Side-chain changes in a nanobody designed against ClpP

The target was the proteolytic subunit of the bacterial ATP-dependent Clp protease (ClpP): MIIPTIIEKNVGYDIFSRLLKDRIIFVGGREGEVDTASATMIIAQLLYLDAEDSEREINLYINSPGGLVTAGLAIYDTMQFIKAPITTICMGQAMSFGAVLLAAGSKGKRYALPHARIMIHQPLIWGGGISGQVTDIEIESNELRKNKEHLLDILAHHTGQDKEKIRQDSERNYYMSAQEAKAYGLIDEVLDLKK

The starting binder was a nanobody of 118 residues: QGQLVESGGGLVQPGGSLRLSCADAGDYVSRSTMAWYRQAPGKERELVARILTVGLTAYADFVKGRFTISRDNAKSTLYLQMNSLKPEDTAMYYCARDTPNKELKYYWGQGTRVTVSA

Folding the sequences together gives this model.
């Protein structure tokens, strides 16, 4: 991927570094899915901005299909740890853990653009599945089940929805428009495009 | 902690227009999510419009395209252009700035009164 470079007052920036100066962090932008490497970069940016000014909002822009639960939880925990208020904005998609991160913004500061798509579902195993003896499969299945319960608790906390309703809704892919996500409690407002 | 001072309210006939202004001596308008709220007597404050630092906006459903929130970063001033005013728009209008804490508390101005009557 070619990252645009800009010149501002004789200083060169890649476009993402320049937007970081405006306290803007992208989830899923240039790095796609949430994985360990992308999570580490997002965490570093969150910590840097919080240390720079913990009284100014951080803007977390989300356009992500989700990814690894453990990577997503690392971002989530960091969002809860830092002092700065966090505005989350869905621009395109916030699916799977992307939806969790969207809902985890500061109360009242969670947004979506009008054509955003938001989706929740239970954790799943991507790719090659689980291999091994029966005991190995049971160990991995139990870990997945624990992650599922943890994510249900997190979503219930941030949406105010009943945990069992979320369990039922997220049994399969549960897609929502921006307005439906607002009614569900995943976001606080749908942003209007300026006239 | 800047001071927020609203102005531009007044008495207007139905169908008329007003432009509300909010000046911020602390120069936070360009760096904070800003909002207009309103409160009619005996009712709770309700969101009218919101503008994020990046310029994206949100409006309450009752606005229906009649109002426009904007800001002038050079003047540290927030605006609400109100067109096609209705008697139901009669209220005290408040400029609000996000506070720095994560529980989302707005820092409020003193308000400016808008009265829409025949």
């Amino acid at each position: 991927m070619i990252i645009p470079t800009i010149i501002e007052k004789n200083v060169g920036y890649d476009i993402f570094s320049r937007l970081l100066k405006d306290r803007i962090i992208f989830v899923g932008g240039r790095e796609g899915e949430v994985d360990t490497a992308s999570a580490t970069m997002i965490i570093a940016q969150l910590l840097y901005l919080d240390a720079e000014d913990s009284e100014r909002e951080i803007n977390l822009y989300i356009n992500s299909p989700g990814g690894l639960v453990t990577a997503g939880l690392a971002i989530y925990d960091t969002m809860q740890f830092i002092k700065a208020p966090i505005t989350t904005i869905c621009m395109g998609q916030a699916m799977s853990f992307g939806a969790v991160l969207l809902a985890a913004g500061s109360k009242g500061k969670r947004y979506a653009l009008p054509h955003a798509r938001i989706m929740i579902h239970q954790p799943l195993i991507w790719g090659g599945g689980i291999s091994g003896q029966v005991t190995d499969i049971e160990i991995e299945s139990n870990e997945l089940r624990k992650n599922k319960e943890h994510l249900l608790d997190i979503l219930a906390h941030h949406t105010g929805q009943d945990k069992e309703k979320i369990r039922q809704d997220s049994e399969r892919n549960y897609y929502m428009s921006a307005q439906e996500a607002k009614a569900y409690g995943l976001i606080d407002e749908v942003l209007d495009l300026k006239k | 902690q800047g001071q927020l001072v609203e102005s531009g309210g007044g008495l207007v006939q139905p169908g008329g227009s007003l432009r509300l202004s909010c000046a911020d001596a602390g120069d936070y308008v360009s760096r904070s999510t800003m909002a207009w709220y309103r409160q009619a007597p005996g009712k709770e404050r309700e969101l009218v419009a919101r503008i994020l630092t990046v310029g994206l906006t949100a409006y309450a459903d009752f606005v229906k395209g009649r109002f426009t929130i904007s800001r002038d970063n050079a003047k540290s001033t927030l605006y609400l252009q109100m067109n096609s005013l209705k008697p139901e728009d009669t209220a005290m209008y408040y400029c609000a700035r996000d506070t720095p804490n994560k529980e989302l508390k707005y820092y409020w101005g003193q308000g400016t009164r808008v009265t829409v009557s025949a």

The site comprised strand residues of the target, including Ile89 and Tyr111, and loops including Glu55 to Glu57, Ser106 to Lys109 and Glu189 to Lys195. Numbering runs sequentially along each chain and follows no antibody scheme. All structures and binding outcomes were computed by a structure prediction model, and none was measured.

The first variant changed binder Thr33 to Ala in CDR1, the first complementarity-determining region. The starting design could not be placed reliably on the target, so the threonine had no known partners. The prediction classed the change as affinity-reducing. The variant's placement was also uncertain, leaving no contacts to explain the result, and the start was retained.

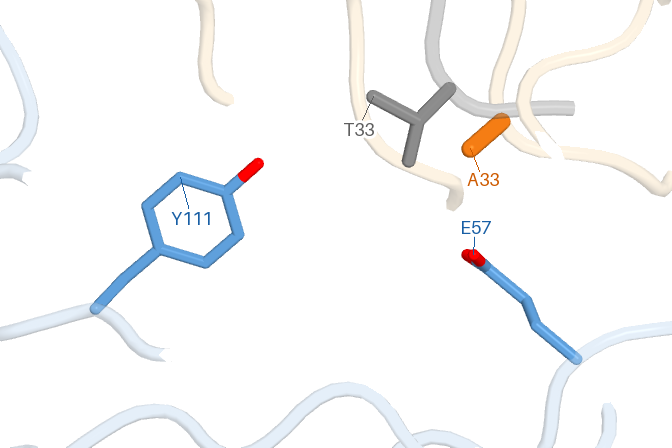
Binder Thr33 to Ala, with the old side chain in gray, the new one in orange, and target Glu57 and Tyr111 in blue. These views use one predicted model apiece and draw its polar contacts as dashes; the text goes by what most predictions agree on, which may be fewer bonds.

Next came binder Thr57 to Pro in CDR2, again with no known contacts beforehand. One would expect this variant to bind more weakly than the start. It gave no dependable pose and was dropped. Proline restricts the backbone and lacks an amide hydrogen, though whether that mattered here is unknown.

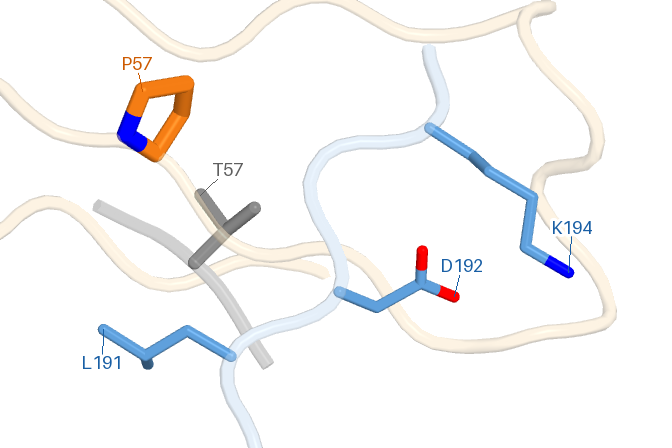
Binder Thr57 to Pro, with target Leu191, Asp192 and Lys194.

Binder Val54 to Gln in CDR2 was paired with Lys102 to Gly in CDR3; neither old residue had assignable contacts. Predicted binding was on par with that of the start. The pose stayed unresolved, so little could be inferred about either change, and neither was kept.

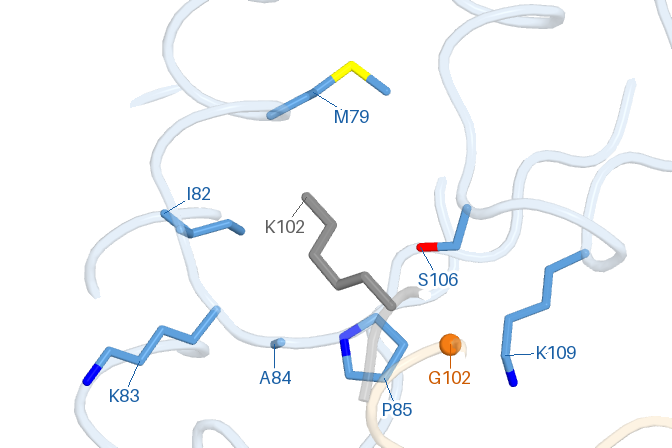
Binder Lys102 to Gly, with target residues including Met79, Ile82 and Lys109.

Another pair, binder Ala58 to Phe in CDR2 and Lys102 to Met, also replaced residues without known partners. Computed binding went down relative to the start. With no trustworthy pose, the loss could not be explained, and both changes were discarded.

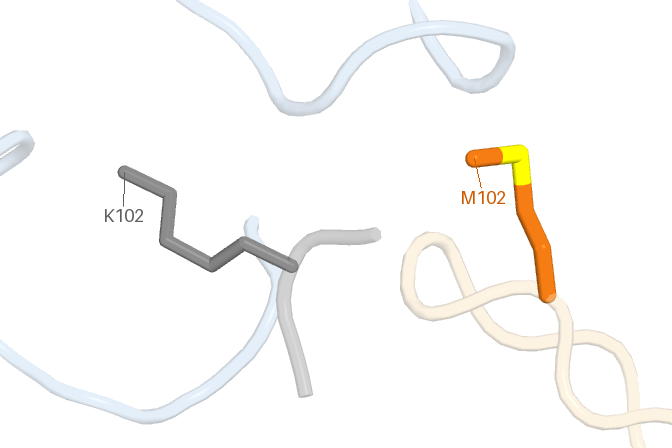
Binder Lys102 to Met, with the old binder laid onto the new pose and no target residue near enough to draw.

Binder Arg31 to His in CDR1 and Thr57 to Phe were then made together, with the old contacts again unknown. The variant's predicted affinity increased, and it became the best design so far. In the pose that emerged, His31 hydrogen-bonded to and rested against target Arg56. Phe57 lay along target Asp192, Leu193, Lys194 and Lys195, and formed a backbone-to-backbone hydrogen bond with Asp192. A broad ring could plausibly steady this C-terminal stretch, but this variant alone could not divide the credit between the changes.

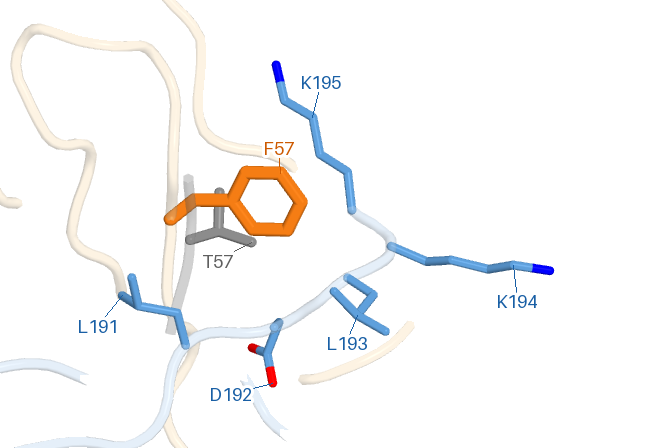
Binder Thr57 to Phe, with target Leu191 through Lys195.

On that design, binder Ala58, which touched target Glu189, was changed to Leu. Per the model, this probably boosted affinity, and it was carried forward. Leu58 reached target Tyr111 and Leu191 as well as Glu189, suggesting that it covered nonpolar surface beyond alanine's reach. Phenylalanine had fared differently here, but with another shape, background and accompanying change. Elsewhere, binder Asp98 gained a salt bridge to target Lys109, and binder Pro100 met target Glu55. Binder Thr33 lost a backbone hydrogen bond to target Glu57, while binder Arg50 lost its packing against target Tyr111 and its salt bridge to Glu189.

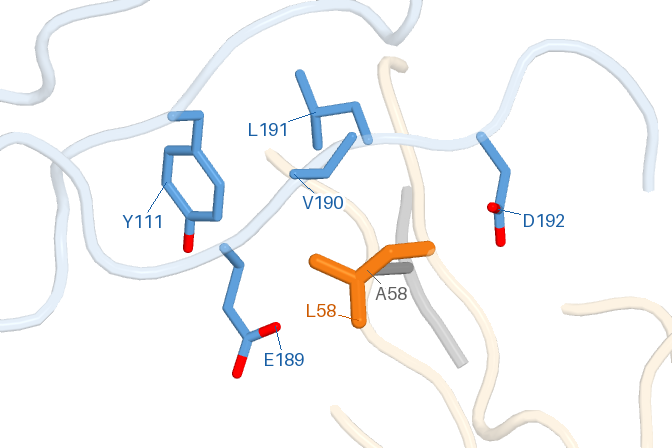
Binder Ala58 to Leu, with target Tyr111 and Glu189 through Asp192.

Binder Leu52 in CDR2, nestled against target Ile89, Tyr111 and Leu191, was changed to Val. The prediction classed this as strongly affinity-reducing, so leucine stayed. The binder could no longer be placed with confidence. Valine is shorter and branches closer to the backbone, so it probably could not fill this hydrophobic patch.

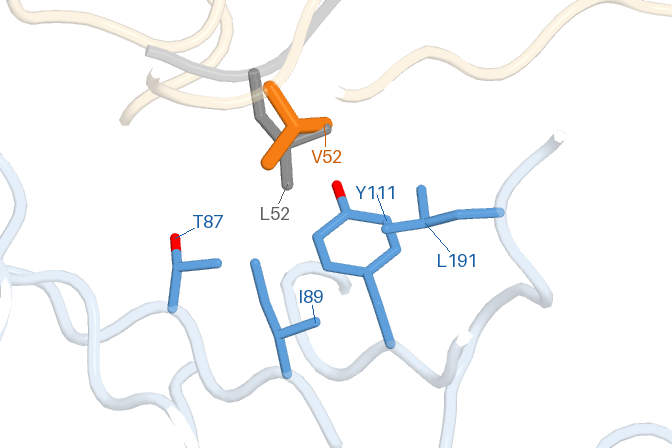
Binder Leu52 to Val, with target Thr87, Ile89, Tyr111 and Leu191.

Binder Arg50 to Ala replaced a CDR2 residue that hydrogen-bonded to target Tyr111. One would expect this variant to bind far more weakly than the best design so far, and it was set aside. Ala50 made no consistent contact with the target, presumably because a methyl group has neither arginine's reach nor its hydrogen-bond donors.

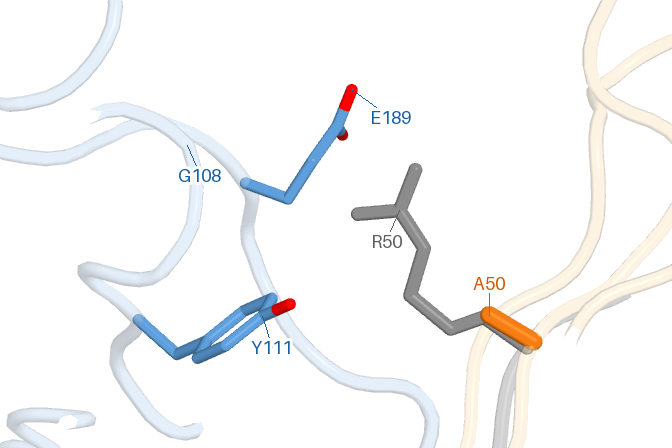
Binder Arg50 to Ala, with target Gly108, Tyr111 and Glu189.

Binder Thr33 to Lys was combined with Tyr59 to Asn in CDR2. Thr33 had hydrogen-bonded to target Glu57, while Tyr59 had made a backbone hydrogen bond to target Asp192 and leaned on Lys195. Modelled binding was far worse than that of the best design so far, and neither change was kept. Lys33 formed a salt bridge with target Glu57 and a hydrogen bond to Thr87, but sat near the target's positive Lys109. Asn59 kept the backbone bond and added another hydrogen bond to Asp192, but no longer touched Lys195. Binder Lys102 also lost its bonds to the backbone of target Met79 and Ile82. Repulsion, lost packing or a disturbed CDR3 may have outweighed the new polar contacts.

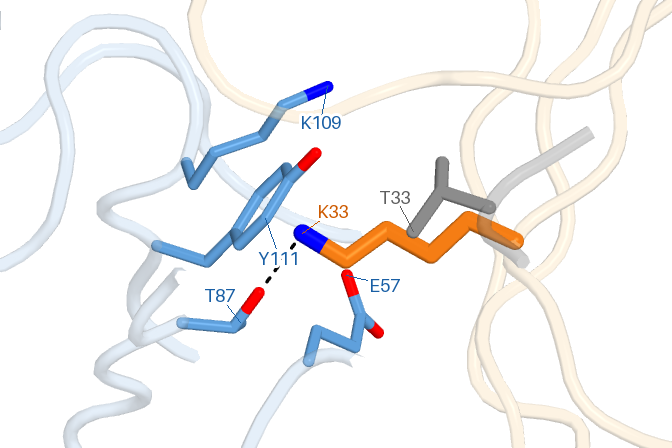
Binder Thr33 to Lys, with target Glu57, Thr87, Lys109 and Tyr111.

Binder Asn101 in CDR3, which grazed target Pro85, was changed to Leu. Predicted affinity increased, making this the best design so far. Leu101 made a backbone hydrogen bond to target Lys109, while binder His31 lost its hydrogen bond to target Arg56. Because leucine's side chain cannot hydrogen-bond, it may have helped indirectly, by altering how the loop sat.

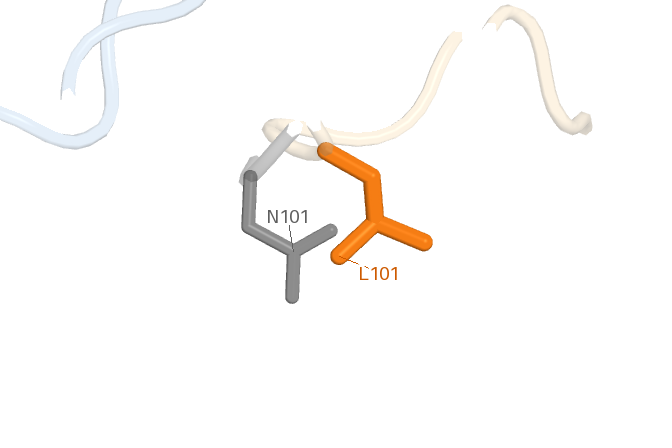
Binder Asn101 to Leu, with no target residue near enough to draw.

Binder Glu103 to Asp altered a CDR3 residue lying against target Lys107. Computed binding went down relative to the best design so far, so glutamate remained. Asp103 still touched Lys107, but binder Leu101 lost its bond to target Lys109, and binder Lys102 lost its bond to the backbone of target Gln80. The charge was unchanged, so the shorter side chain probably shifted the loop.

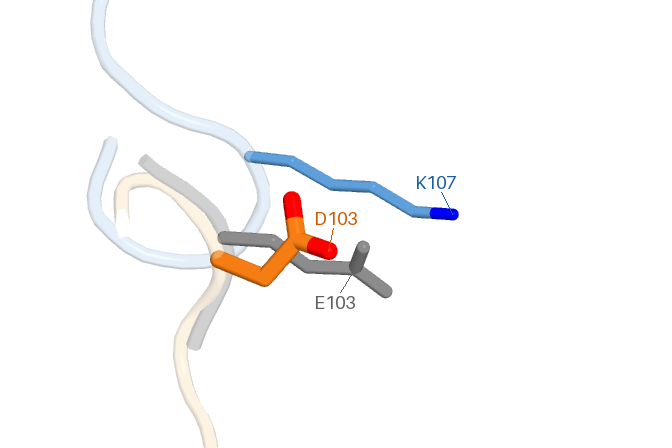
Binder Glu103 to Asp, with target Lys107.

Binder Phe57 to Thr and Leu58 to Ala were then made together. Phe57 had lined target Asp192 through Lys195, and Leu58 had touched target Tyr111, Glu189 and Leu191. Per the model, the pair probably lowered affinity greatly, and it was rejected. No reliable pose remained, perhaps because the smaller side chains offered too little surface to hold the target's tail.

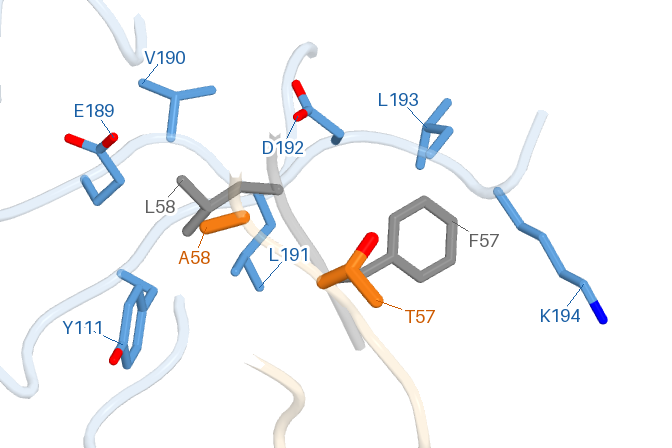
Binder Phe57 to Thr and Leu58 to Ala, with target Tyr111 and Glu189 through Lys194.

Binder Phe57 to Thr was also tried alone, replacing the ring beside target Asp192 through Lys195. The prediction classed it as strongly affinity-reducing, and phenylalanine stayed. Thr57 kept the backbone bond with Asp192 but lost the packing. Binder Leu58 lost contact with target Tyr111, and target Asp192 lost both its hydrogen bond with binder Tyr59 and its salt bridge with binder Lys64, a framework residue. This isolated the ring's contribution and suggested that it also held neighbouring contacts in place.

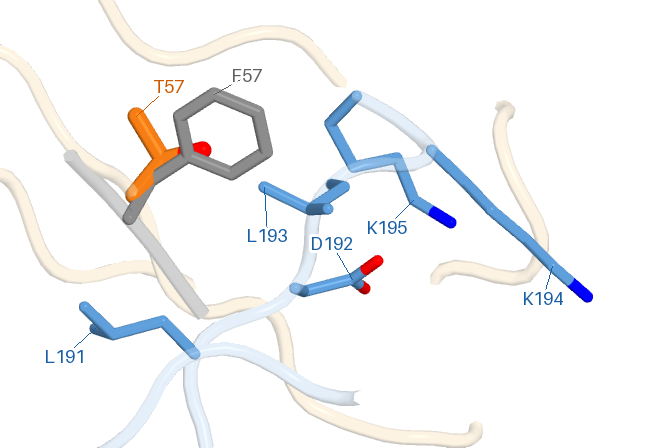
Binder Phe57 to Thr, with target Leu191 through Lys195.

Binder Lys102 was next changed to Thr. The lysine had hydrogen-bonded to the backbone of target Met79, Gln80 and Ile82, and paired backbone to backbone with target Lys107. One would expect this variant to bind far more weakly than the best design so far, and it was not kept. Thr102 had no persistent target contact. Binder Val54, Leu101 and Glu103 lost contacts with target Asn59, Lys109 and Lys107 respectively, although binder Thr33 gained hydrogen bonds to target Glu57. Lysine probably anchored CDR3 by placing its positive amine among carbonyls at a helix end, beyond threonine's reach.

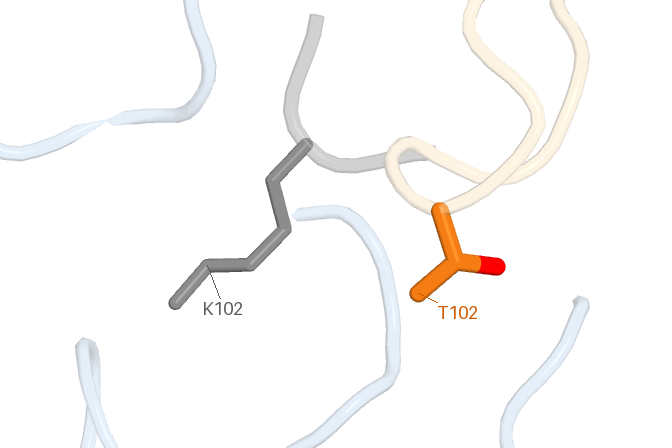
Binder Lys102 to Thr, with the old binder laid onto the new pose and no target residue near enough to draw.

Binder Arg50 to Ala was revisited with Leu101 present, where the arginine still hydrogen-bonded to target Tyr111. Predicted binding was worse than that of the best design so far, though the drop was smaller than before, and arginine was retained. Ala50 again found no stable partner, consistent with a need for a long polar side chain here.

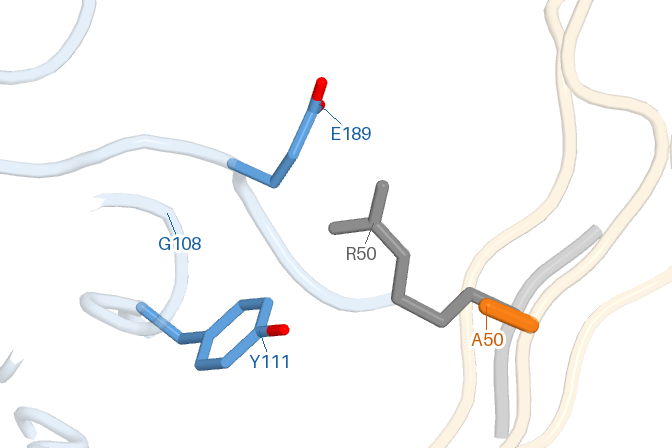
Binder Arg50 to Ala, with target Gly108, Tyr111 and Glu189.

The best design overall, predicted to bind far better than the start, carried Arg31 to His, Thr57 to Phe, Ala58 to Leu and Asn101 to Leu, and had a confidently modelled interface: QGQLVESGGGLVQPGGSLRLSCADAGDYVSHSTMAWYRQAPGKERELVARILTVGLFLYADFVKGRFTISRDNAKSTLYLQMNSLKPEDTAMYYCARDTPLKELKYYWGQGTRVTVSA

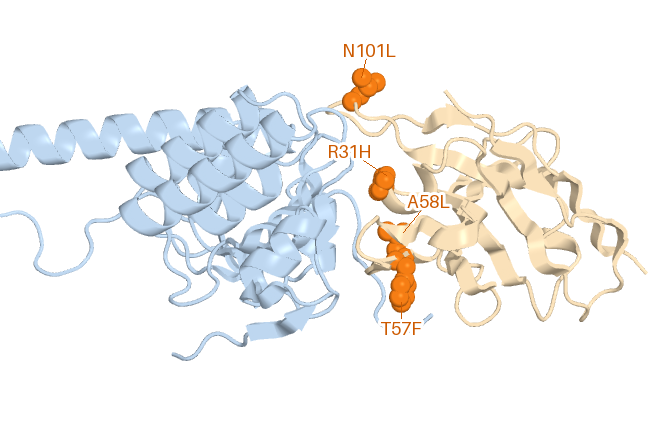
The final complex, with the target in pale blue, the binder in pale orange and side chains that differ from the start as orange spheres.

The predictions favored a binder that gripped this target with both CDR2 and CDR3. In CDR2, they favored an aromatic ring at position 57 along the target's tail, leucines at 52 and 58 against target Tyr111 and Leu191, and arginine at 50 to hydrogen-bond to Tyr111. In CDR3, they favored lysine at 102 to reach the target backbone at Met79, Gln80 and Ile82, flanked by leucine at 101 and glutamate at 103. Binder His31 was never tested alone, so its value remained uncertain.

The predictions argued against shortening the side chains at binder positions 50, 52, 57, 102 and 103, even where the replacement kept the same charge or hydrophobic character. Less certainly, since the changes came together, they argued against placing a positive charge beside target Lys109 while giving up the ring of binder Tyr59.